A binder at this site has to cover a patch of hydrophobic side chains while accommodating the acids and lysines around it, since burying the patch brings it close to charges of both signs. The target was a PemK/MazF family toxin from a type II toxin-antitoxin system, and the binder was an antibody Fv. All structures and binding changes here came from computing and scoring predicted interfaces, with nothing measured.

Target sequence: MTDSSDLIGTIRTSKFPYYDVREKKMKYKSRPILVINAEKDLIPCDLTVLPISRVTEERHIHEEYDLKVLKSDYPLLNLKENKSYIRTHKVNTVNSNDVANKEMSSLKNTYPDLYSVSIAKVKQFIDGIN

Starting Fv: VH: QVQLVQSGAEVKKPGSSVKVSCKASGYSDTKIYINWVRQAPGQGLEYLGIIISKWNYINYNEKFKGRVTITADKSTSTAYMELSSLRSEDTAVYYCARPLRITNTSFDDLEVWGQGTMVTVSS VL: DVVMTQSPLSLPVTLGQPASISCRSSQSLLLNNGKNLLYWFQQRPGQSPRRLIYQASNRASGVPDRFSGSGSGTDFTLKISRVEAEDVGVYYCMQGRFGQTTFGQGTKLEIK

Folding the sequences together gives this model.
């Protein structure tokens, strides 16, 4: 049994559902996520996560809440893309069963300042909810 | 040579505010990564907060949240710390400090220090 | 909150003798890459603090080799192999993990 706290601050791949408009059905794609919280002390459980994505359209990049992460600046994260964004305003819930057992990296334990900035931005965004 | 130059000493009355500046020179980039630390006479070092311009990120020591405001002007490579509602116990030397090289693992590696700004609060 | 505890707080030392200062962190400062985000500063009378040791054991540029840092996780030590008159001042440890920077209380080193 894995303590869910071991997942917090790690970057892992997760399946994300999306609706494919052309095929008119639900599909899944895998992408990196940052785990920031867990619903229970032991897995399986639901996890609160932030997506990490390329965001190819510049108009979709949020000036305040998208944290740009260059592979050259953060090599220990093992990200595939040269440029990625931690999307701190796109808080999501995924089940731990949909998240890879092996971590890609630990943001909290390799780049703790960026982890702290990520958490602060999430809290700032949530504080904007009425 | 890389250095941080702070504004001059200030004498303030209780209840007023003070704004201390910290100008970076000798650096090759315009990004601001400035930590603020203070030291009351005969006392230890006390962390106030940090500004990281790359992320539009500011974080304060909770003890001072609500009284301290940290800002930056990228065009002049200058950071500012403003402390409001001053009390006699705010009498201290205020320092700015930063890493020499901007690394992504040590924003608070306080390698380079300003000369300090004495703020005296007296009634 | 990460609490940094230094010992001793006052350290009288005879010239030429060794000195040792302990720093304990309430939480581990060790990262997965093997680095400890623990720093030592020296403040001579009337001066700004000066970084002596970074990442627990690395001597900063221009710092004499009589200064050394050691330790990992929660327990750290600054050693001065032979104390000189210019070493008078206050020494601080500081943790730099997670942006919640905190200092130890300081250790005042004096010559007996």
């Amino acid at each position: 049994m894995t303590d869910s706290s071991d997942l917090i601050g790690t970057i892992r791949t997760s399946k994300f559902p999306y609706y494919d408009v052309r095929e008119k059905k639900m599909k899944y794609k895998s992408r990196p996520i940052l785990v920031i919280n867990a619903e229970k002390d032991l897995i399986p459980c639901d996890l609160t996560v932030l997506p990490i994505s390329r965001v190819t359209e510049e108009r979709h990049i949020h000036e305040e809440y998208d944290l740009k992460v260059l592979k050259s600046d953060y090599p220990l994260l093992n990200l595939k893309e040269n440029k990625s964004y931690i999307r701190t305003h796109k808080v999501n819930t995924v089940n731990s069963n949909d998240v890879a057992n092996k971590e890609m990296s630990s943001l909290k334990n390799t780049y703790p300042d960026l982890y702290s900035v990520s958490i602060a931005k999430v809290k700032q965004f949530i504080d904007g909810i009425n | 040579q890389v250095q941080l130059v702070q504004s001059g000493a200030e004498v303030k009355k209780p209840g007023s505010s003070v704004k201390v500046s910290c100008k970076a020179s000798g650096y090759s980039d315009t990004k601001i990564y400035i930590n603020w630390v203070r030291q009351a006479p005969g006392q230890g070092l006390e962390y106030l907060g940090i500004i990281i311009s790359k992320w539009n990120y500011i974080n304060y020591n909770e003890k001072f949240k609500g009284r301290v405001t940290i800002t930056a002007d990228k065009s002049t490579s200058t950071a500012y710390m403003e402390l409001s509602s001053l009390r006699s116990e705010d009498t201290a030397v205020y320092y700015c400090a930063r890493p020499l090289r901007i690394t992504n693992t040590s924003f608070d590696d306080l390698e380079v220090w300003g000369q300090g700004t004495m703020v005296t609060v007296s009634s | 909150d990460v609490v940094m505890t230094q010992s001793p707080l006052s350290l009288p030392v005879t010239l030429g003798q060794p000195a040792s200062i302990s720093c304990r962190s309430s939480q581990s400062l060790l990262l997965n890459n093997g680095k400890n985000l623990l720093y030592w500063f020296q403040q001579r009378p009337g001066q700004s603090p000066r970084r002596l040791i970074y990442q627990a054991s690395n001597r900063a540029s221009g710092v004499p080799d009589r200064f050394s840092g050691s330790g990992s996780g929660t327990d750290f030590t600054l050693k001065i192999s032979r104390v000189e008159a210019e070493d008078v001042g206050v020494y601080y440890c500081m943790q730099g993990r997670f942006g919640q920077t905190t200092f130890g209380q300081g250790t005042k080193l004096e010559i007996k």

Numbering is sequential along each chain. Binder residues carry HC or LC for the heavy or light chain, and unprefixed residues are the target's.

In the starting model, HC Trp55 and HC Tyr57 of CDR-H2 covered the hydrophobic patch around Val117. CDR-H3 reached Asp73, Tyr74 and Asp113, while the light chain met Asn109 and Pro112.

## Trial 1: LC p.Phe98Pro

Predicted affinity fell with LC p.Phe98Pro. The CDR-L3 phenylalanine had no steady target contact, and the variant could not be placed reliably, so contacts did not explain the loss. Proline may have constrained the loop unfavourably.

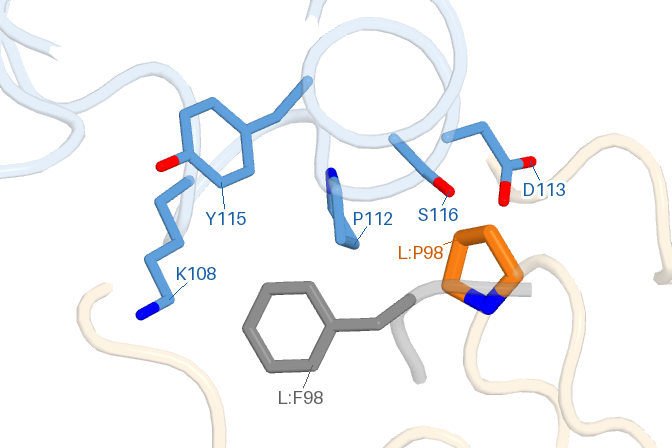
LC p.Phe98Pro, with the old side chain in gray, the new one in orange, and target residues including Pro112, Asp113 and Ser116 in blue. In every panel, a dashed line is a polar contact in that particular model; a bond that most other predictions lack is treated as absent in the text.

## Trial 2: LC p.Leu31Thr

LC p.Leu31Thr scored below the starting design. In CDR-L1, the leucine had rested against Asn109 and Pro112. The variant's pose was uncertain, but a shorter, more polar side chain would probably cover the proline ring less well.

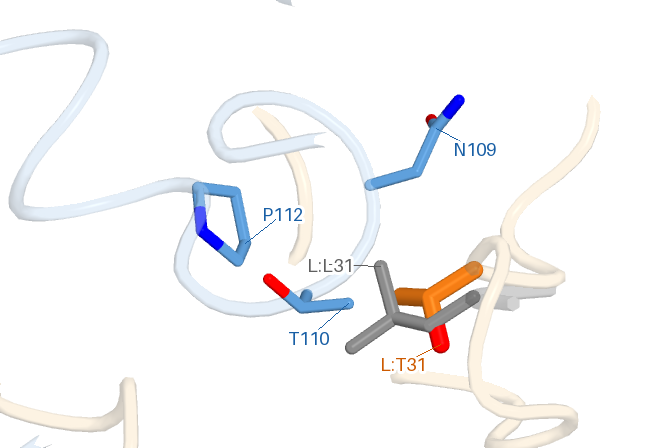
LC p.Leu31Thr, overlaid on the earlier pose beside Asn109, Thr110 and Pro112.

## Trial 3: HC p.Asn56His

The modelled interaction got weaker with HC p.Asn56His. This CDR-H2 asparagine had hydrogen-bonded to Lys121 through its backbone. Histidine could in principle keep that bond, and without a dependable model of the variant the cause remained open.

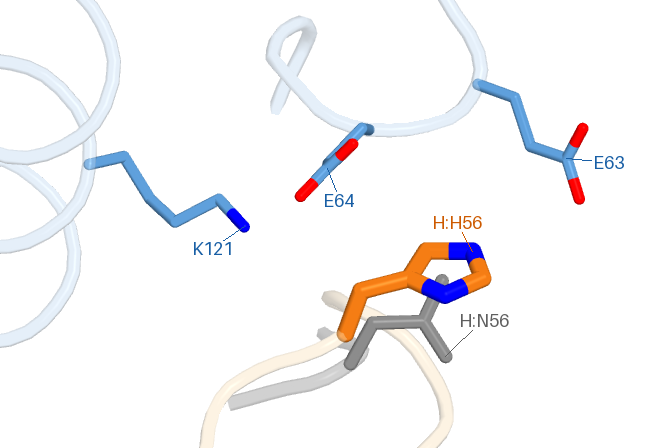
HC p.Asn56His near Glu63, Glu64 and Lys121.

## Trial 4: LC p.Leu31Ser

LC p.Leu31Ser was inferior to the start by the score. No clear binding geometry emerged to replace the leucine's packing against Asn109 and Pro112. Taken with threonine, serine suggested that a small hydroxyl side chain was a poor exchange for nonpolar reach here.

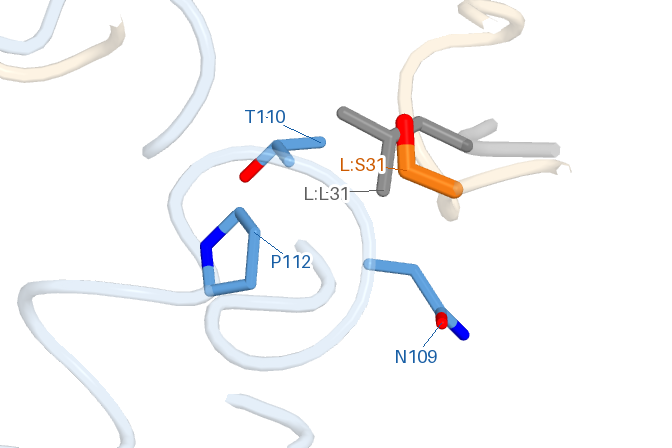
LC p.Leu31Ser, superimposed on the earlier pose with Asn109, Thr110 and Pro112.

## Trial 5: HC p.Asn104Leu

HC p.Asn104Leu was expected to reduce affinity. From CDR-H3, the asparagine had lain against Asp73 and Tyr74 and hydrogen-bonded to the Asp73 backbone. Leucine is similar in size but has no side-chain donor, a plausible cause, although its own contacts were unresolved.

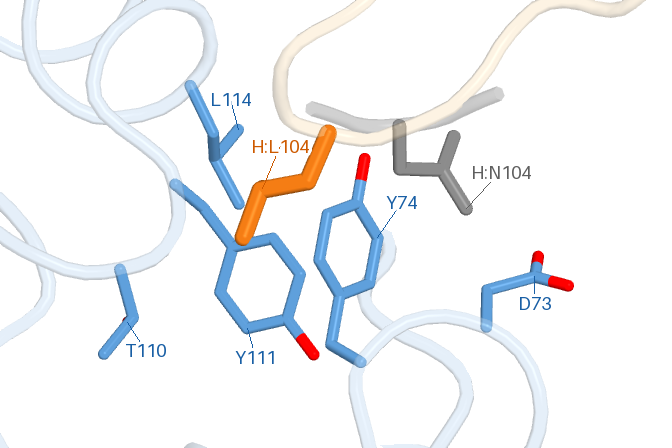
HC p.Asn104Leu, placed on the earlier pose near Asp73, Tyr74 and Tyr111.

## Trial 6: HC p.Ser106Val

With HC p.Ser106Val, predicted affinity fell. This CDR-H3 serine had only grazed Asp113, and the valine variant had no trustworthy pose. A hydroxyl may simply be a better neighbour for a carboxylate than a branched hydrocarbon.

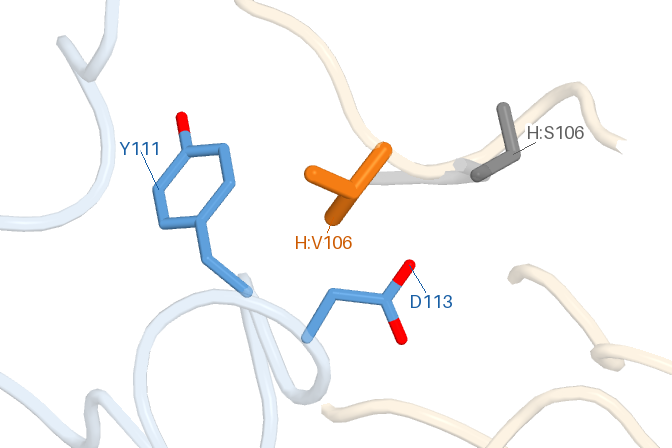
HC p.Ser106Val beside Tyr111 and Asp113.

## Trial 7: LC p.Phe98Ile

The substitution LC p.Phe98Ile scored below the start. Phenylalanine had no persistent contact to lose, and the isoleucine complex was too uncertain to interpret. Branching next to the backbone may have fitted this part of CDR-L3 poorly.

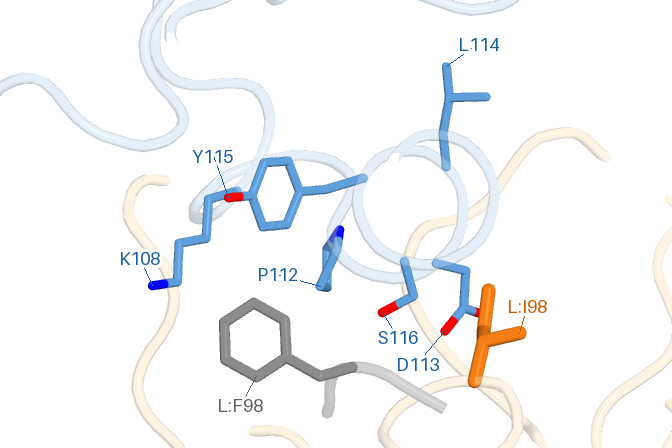
LC p.Phe98Ile, overlaid on the earlier pose near Pro112, Asp113 and Ser116.

## Trial 8: HC p.Phe107Pro

HC p.Phe107Pro weakened the modelled interaction, leaving the starting design as the current lead. The CDR-H3 phenylalanine had leaned on Asp113 and made a backbone hydrogen bond to it. Proline lacks both the aromatic ring and a backbone NH, so either contact could have suffered, though no reliable pose confirmed this.

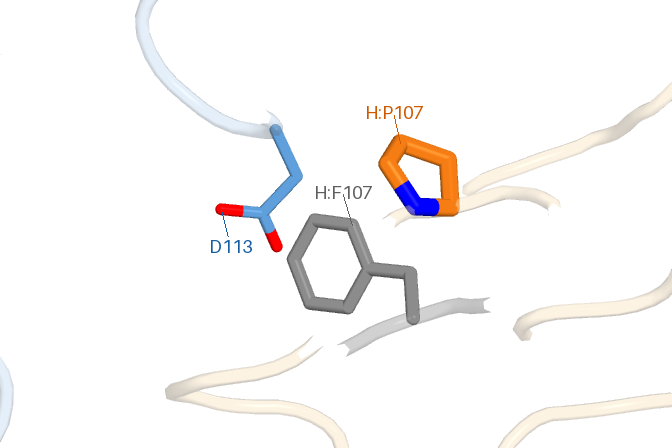
HC p.Phe107Pro next to Asp113.

## Trial 9: LC p.Phe98Leu

Predicted affinity rose with LC p.Phe98Leu, and this variant became the current lead. Where phenylalanine had found no steady partner, leucine packed against Asp113 and Ser116 on a target helix. Since isoleucine and proline had both scored lower, shape probably mattered more than hydrophobicity: leucine is flexible and branches one carbon farther out than isoleucine.

The interface also shifted elsewhere. LC Asn32 and LC Arg97 lost their hydrogen bonds to Asn109, while the close approach of like charges between HC Asp108 and Asp113 eased, which may have contributed to the gain.

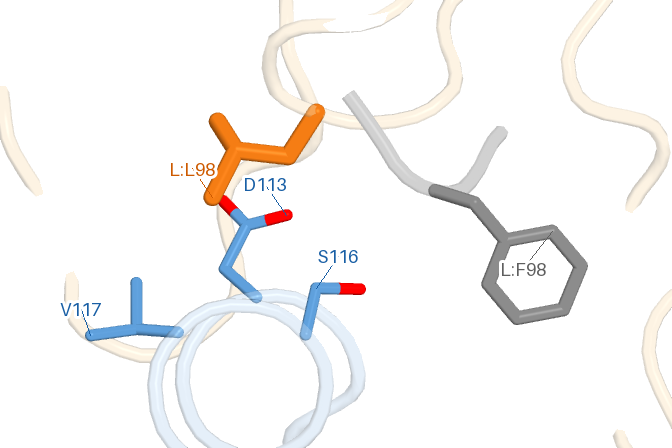
LC p.Phe98Leu with Asp113, Ser116 and Val117, the old binder superimposed on the new pose.

## Trial 10: HC p.Phe107Asn

By the score, HC p.Phe107Asn was inferior to the current lead. There, the phenylalanine lay against Pro112 and kept its backbone bond to Asp113. The variant's placement was doubtful, but asparagine retains a backbone NH, so the losses with both it and proline suggested that the aromatic ring itself mattered.

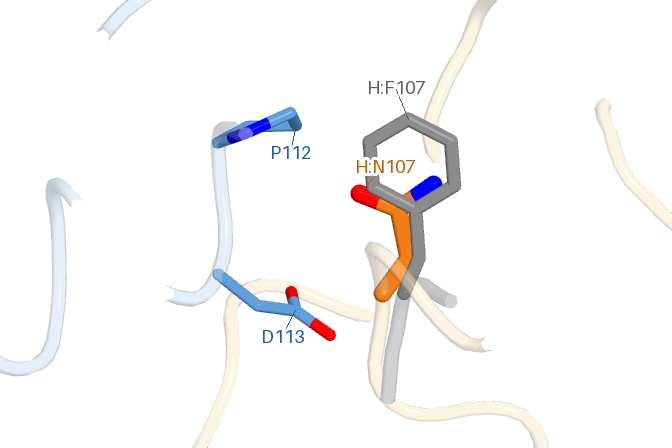
HC p.Phe107Asn, set on the earlier pose beside Pro112 and Asp113.

## Trial 11: HC p.Tyr57Asp

Predicted affinity fell sharply with HC p.Tyr57Asp. The tyrosine had covered Val117 and Ala120, a nonpolar stretch of helix. The new contacts could not be established, but aspartate would offer little packing surface and bring a strongly hydrated charge toward side chains unable to compensate for lost water.

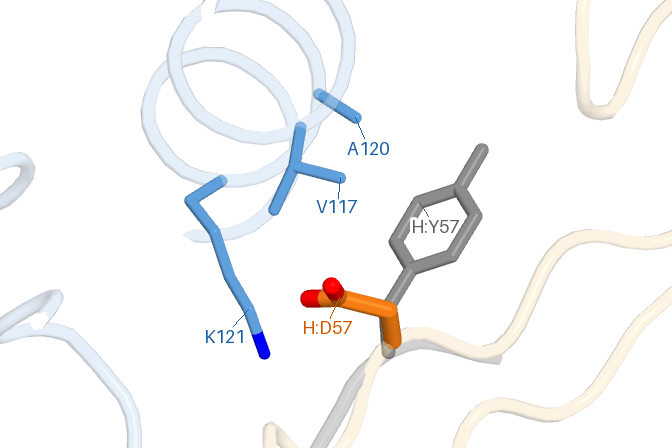
HC p.Tyr57Asp, overlaid on the earlier pose with Val117, Ala120 and Lys121.

## Trial 12: HC p.Trp55Tyr

HC p.Trp55Tyr scored far below the current lead. The tryptophan had spanned Asp113, Leu114 and Val117, with its backbone hydrogen-bonded to Lys121. Tyrosine yielded no convincing arrangement. Aromatic character alone was apparently insufficient, perhaps because a single ring cannot fill the space of an indole.

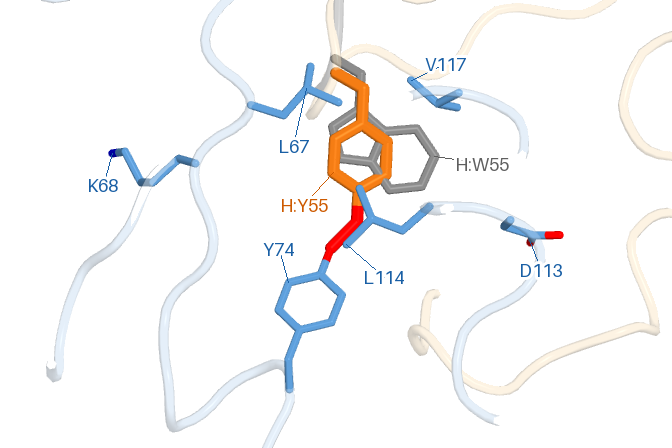
HC p.Trp55Tyr among Leu67, Tyr74, Leu114 and Val117.

## Trial 13: HC p.Thr105Gln

HC p.Thr105Gln was expected to reduce affinity. In CDR-H3, the compact threonine had sat against Tyr111. The longer, more flexible glutamine may have been unable to reproduce that fit, though the variant's geometry was too uncertain to tell.

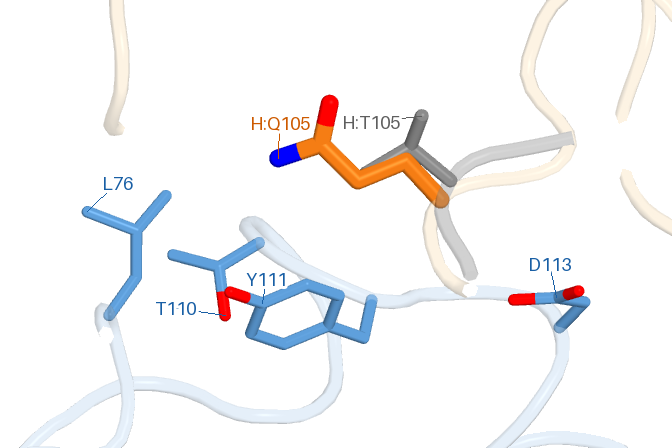
HC p.Thr105Gln near Leu76, Thr110, Tyr111 and Asp113.

## Trial 14: HC p.Trp55Val

The modelled interaction got much weaker with HC p.Trp55Val. No well-defined complex was obtained, but valine could hardly stretch across Asp113, Leu114 and Val117 as tryptophan had. With large losses for both an aromatic and an aliphatic replacement, the indole's size and shape seemed to be what counted.

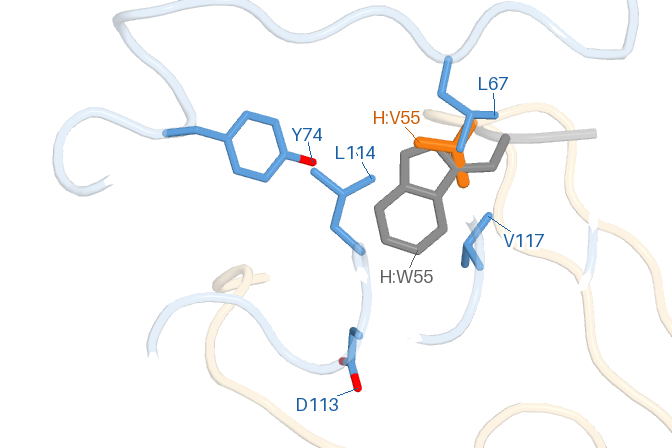
HC p.Trp55Val with Leu67, Tyr74, Asp113, Leu114 and Val117.

## Trial 15: HC p.Asp108Thr

HC p.Asp108Thr scored far above the current lead and was carried forward alongside LC p.Phe98Leu. The CDR-H3 aspartate had only brushed Asp113, and threonine made no lasting target contact. Removing a negative charge near a target acid plausibly relieved repulsion, which acts without direct contact.

New contacts appeared in CDR-H2: HC Lys54 hydrogen-bonded to Tyr74, while HC Trp55 packed against Tyr74 and bonded to the Lys68 backbone. Part of the benefit may therefore have come from the Fv seating differently.

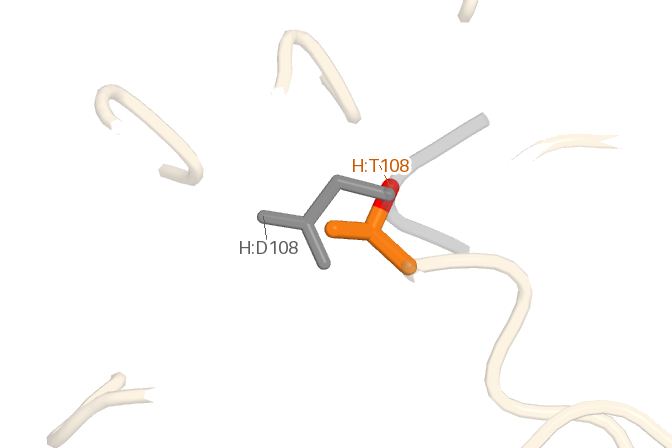
HC p.Asp108Thr, with no target residue close enough to draw.

## Trial 16: HC p.Lys54Asp

HC p.Lys54Asp was expected to enhance affinity and joined the current lead. The lysine's hydrogen bond to Tyr74 was lost, and aspartate made only marginal contact with Lys68, so direct contacts did not account for the gain. Electrostatics might, since an acid had replaced a base near a target lysine, although no salt bridge formed between them.

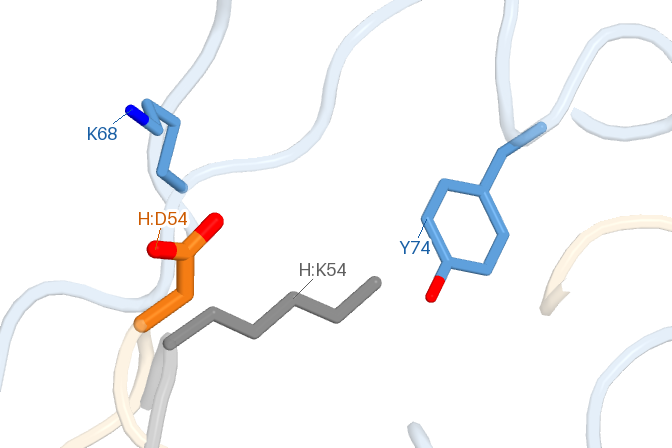
HC p.Lys54Asp beside Lys68 and Tyr74.

## Trial 17: HC p.Asp54Glu

Predicted affinity was essentially unchanged by HC p.Asp54Glu, and the current lead kept its aspartate. Both acids merely skimmed Lys68. That indifference to an extra methylene fitted a general charge effect better than a precise contact.

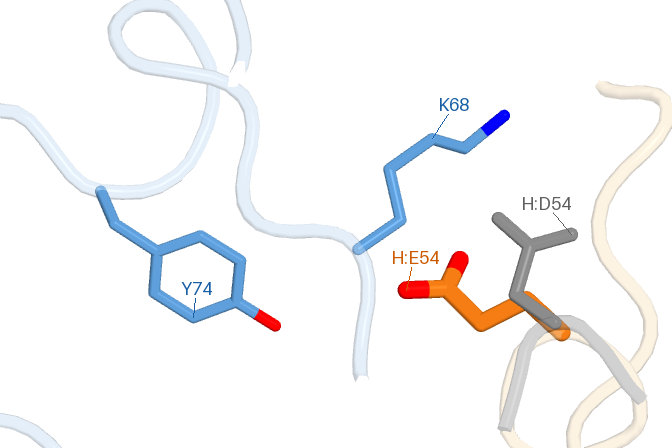
HC p.Asp54Glu beside Lys68 and Tyr74.

## The final design and what the target wants

The best design came from trial 16 and combined LC p.Phe98Leu, HC p.Asp108Thr and HC p.Lys54Asp. It scored far above the start, and its interface was predicted with confidence.

Final Fv: VH: QVQLVQSGAEVKKPGSSVKVSCKASGYSDTKIYINWVRQAPGQGLEYLGIIISDWNYINYNEKFKGRVTITADKSTSTAYMELSSLRSEDTAVYYCARPLRITNTSFTDLEVWGQGTMVTVSS VL: DVVMTQSPLSLPVTLGQPASISCRSSQSLLLNNGKNLLYWFQQRPGQSPRRLIYQASNRASGVPDRFSGSGSGTDFTLKISRVEAEDVGVYYCMQGRLGQTTFGQGTKLEIK

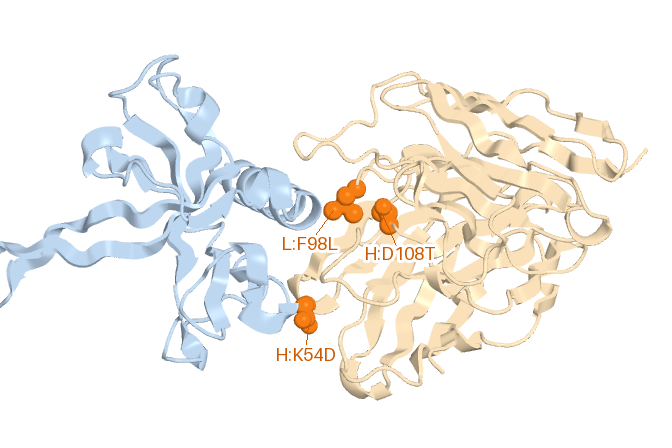
The whole final complex, with the target in pale blue, the binder in pale orange and the side chains that differ from the start as orange spheres.

Above all, the predictions favoured large aromatics in CDR-H2. In the final model, HC Trp55 covered Leu67, Tyr74, Leu114 and Val117 and hydrogen-bonded to the Lys68 backbone, while HC Tyr57 lay on Val117. The backbones of HC Trp55 and HC Asn56 held Lys121, and HC Lys31 in CDR-H1 added a salt bridge to Asp73 that no trial tested.

Around Pro112 and Asp113, the predictions favoured leucines at LC 31 and LC 98, phenylalanine at HC 107, and serine at HC 106, which ended up hydrogen-bonded to Asp113. They also preferred keeping asparagine at HC 56 and HC 104 and threonine at HC 105. At the rim they favoured charge suited to the nearest target residue: neutral threonine at HC 108 in place of an acid near Asp113, and either acid at HC 54 near Lys68.

The substitutions to avoid, by the same predictions, were those that shrank the aromatics, put small polar residues at LC 31, or introduced proline at HC 107 or LC 98. Even leucine and isoleucine were not interchangeable at LC 98, so a position needed the appropriate shape as well as the appropriate chemical class.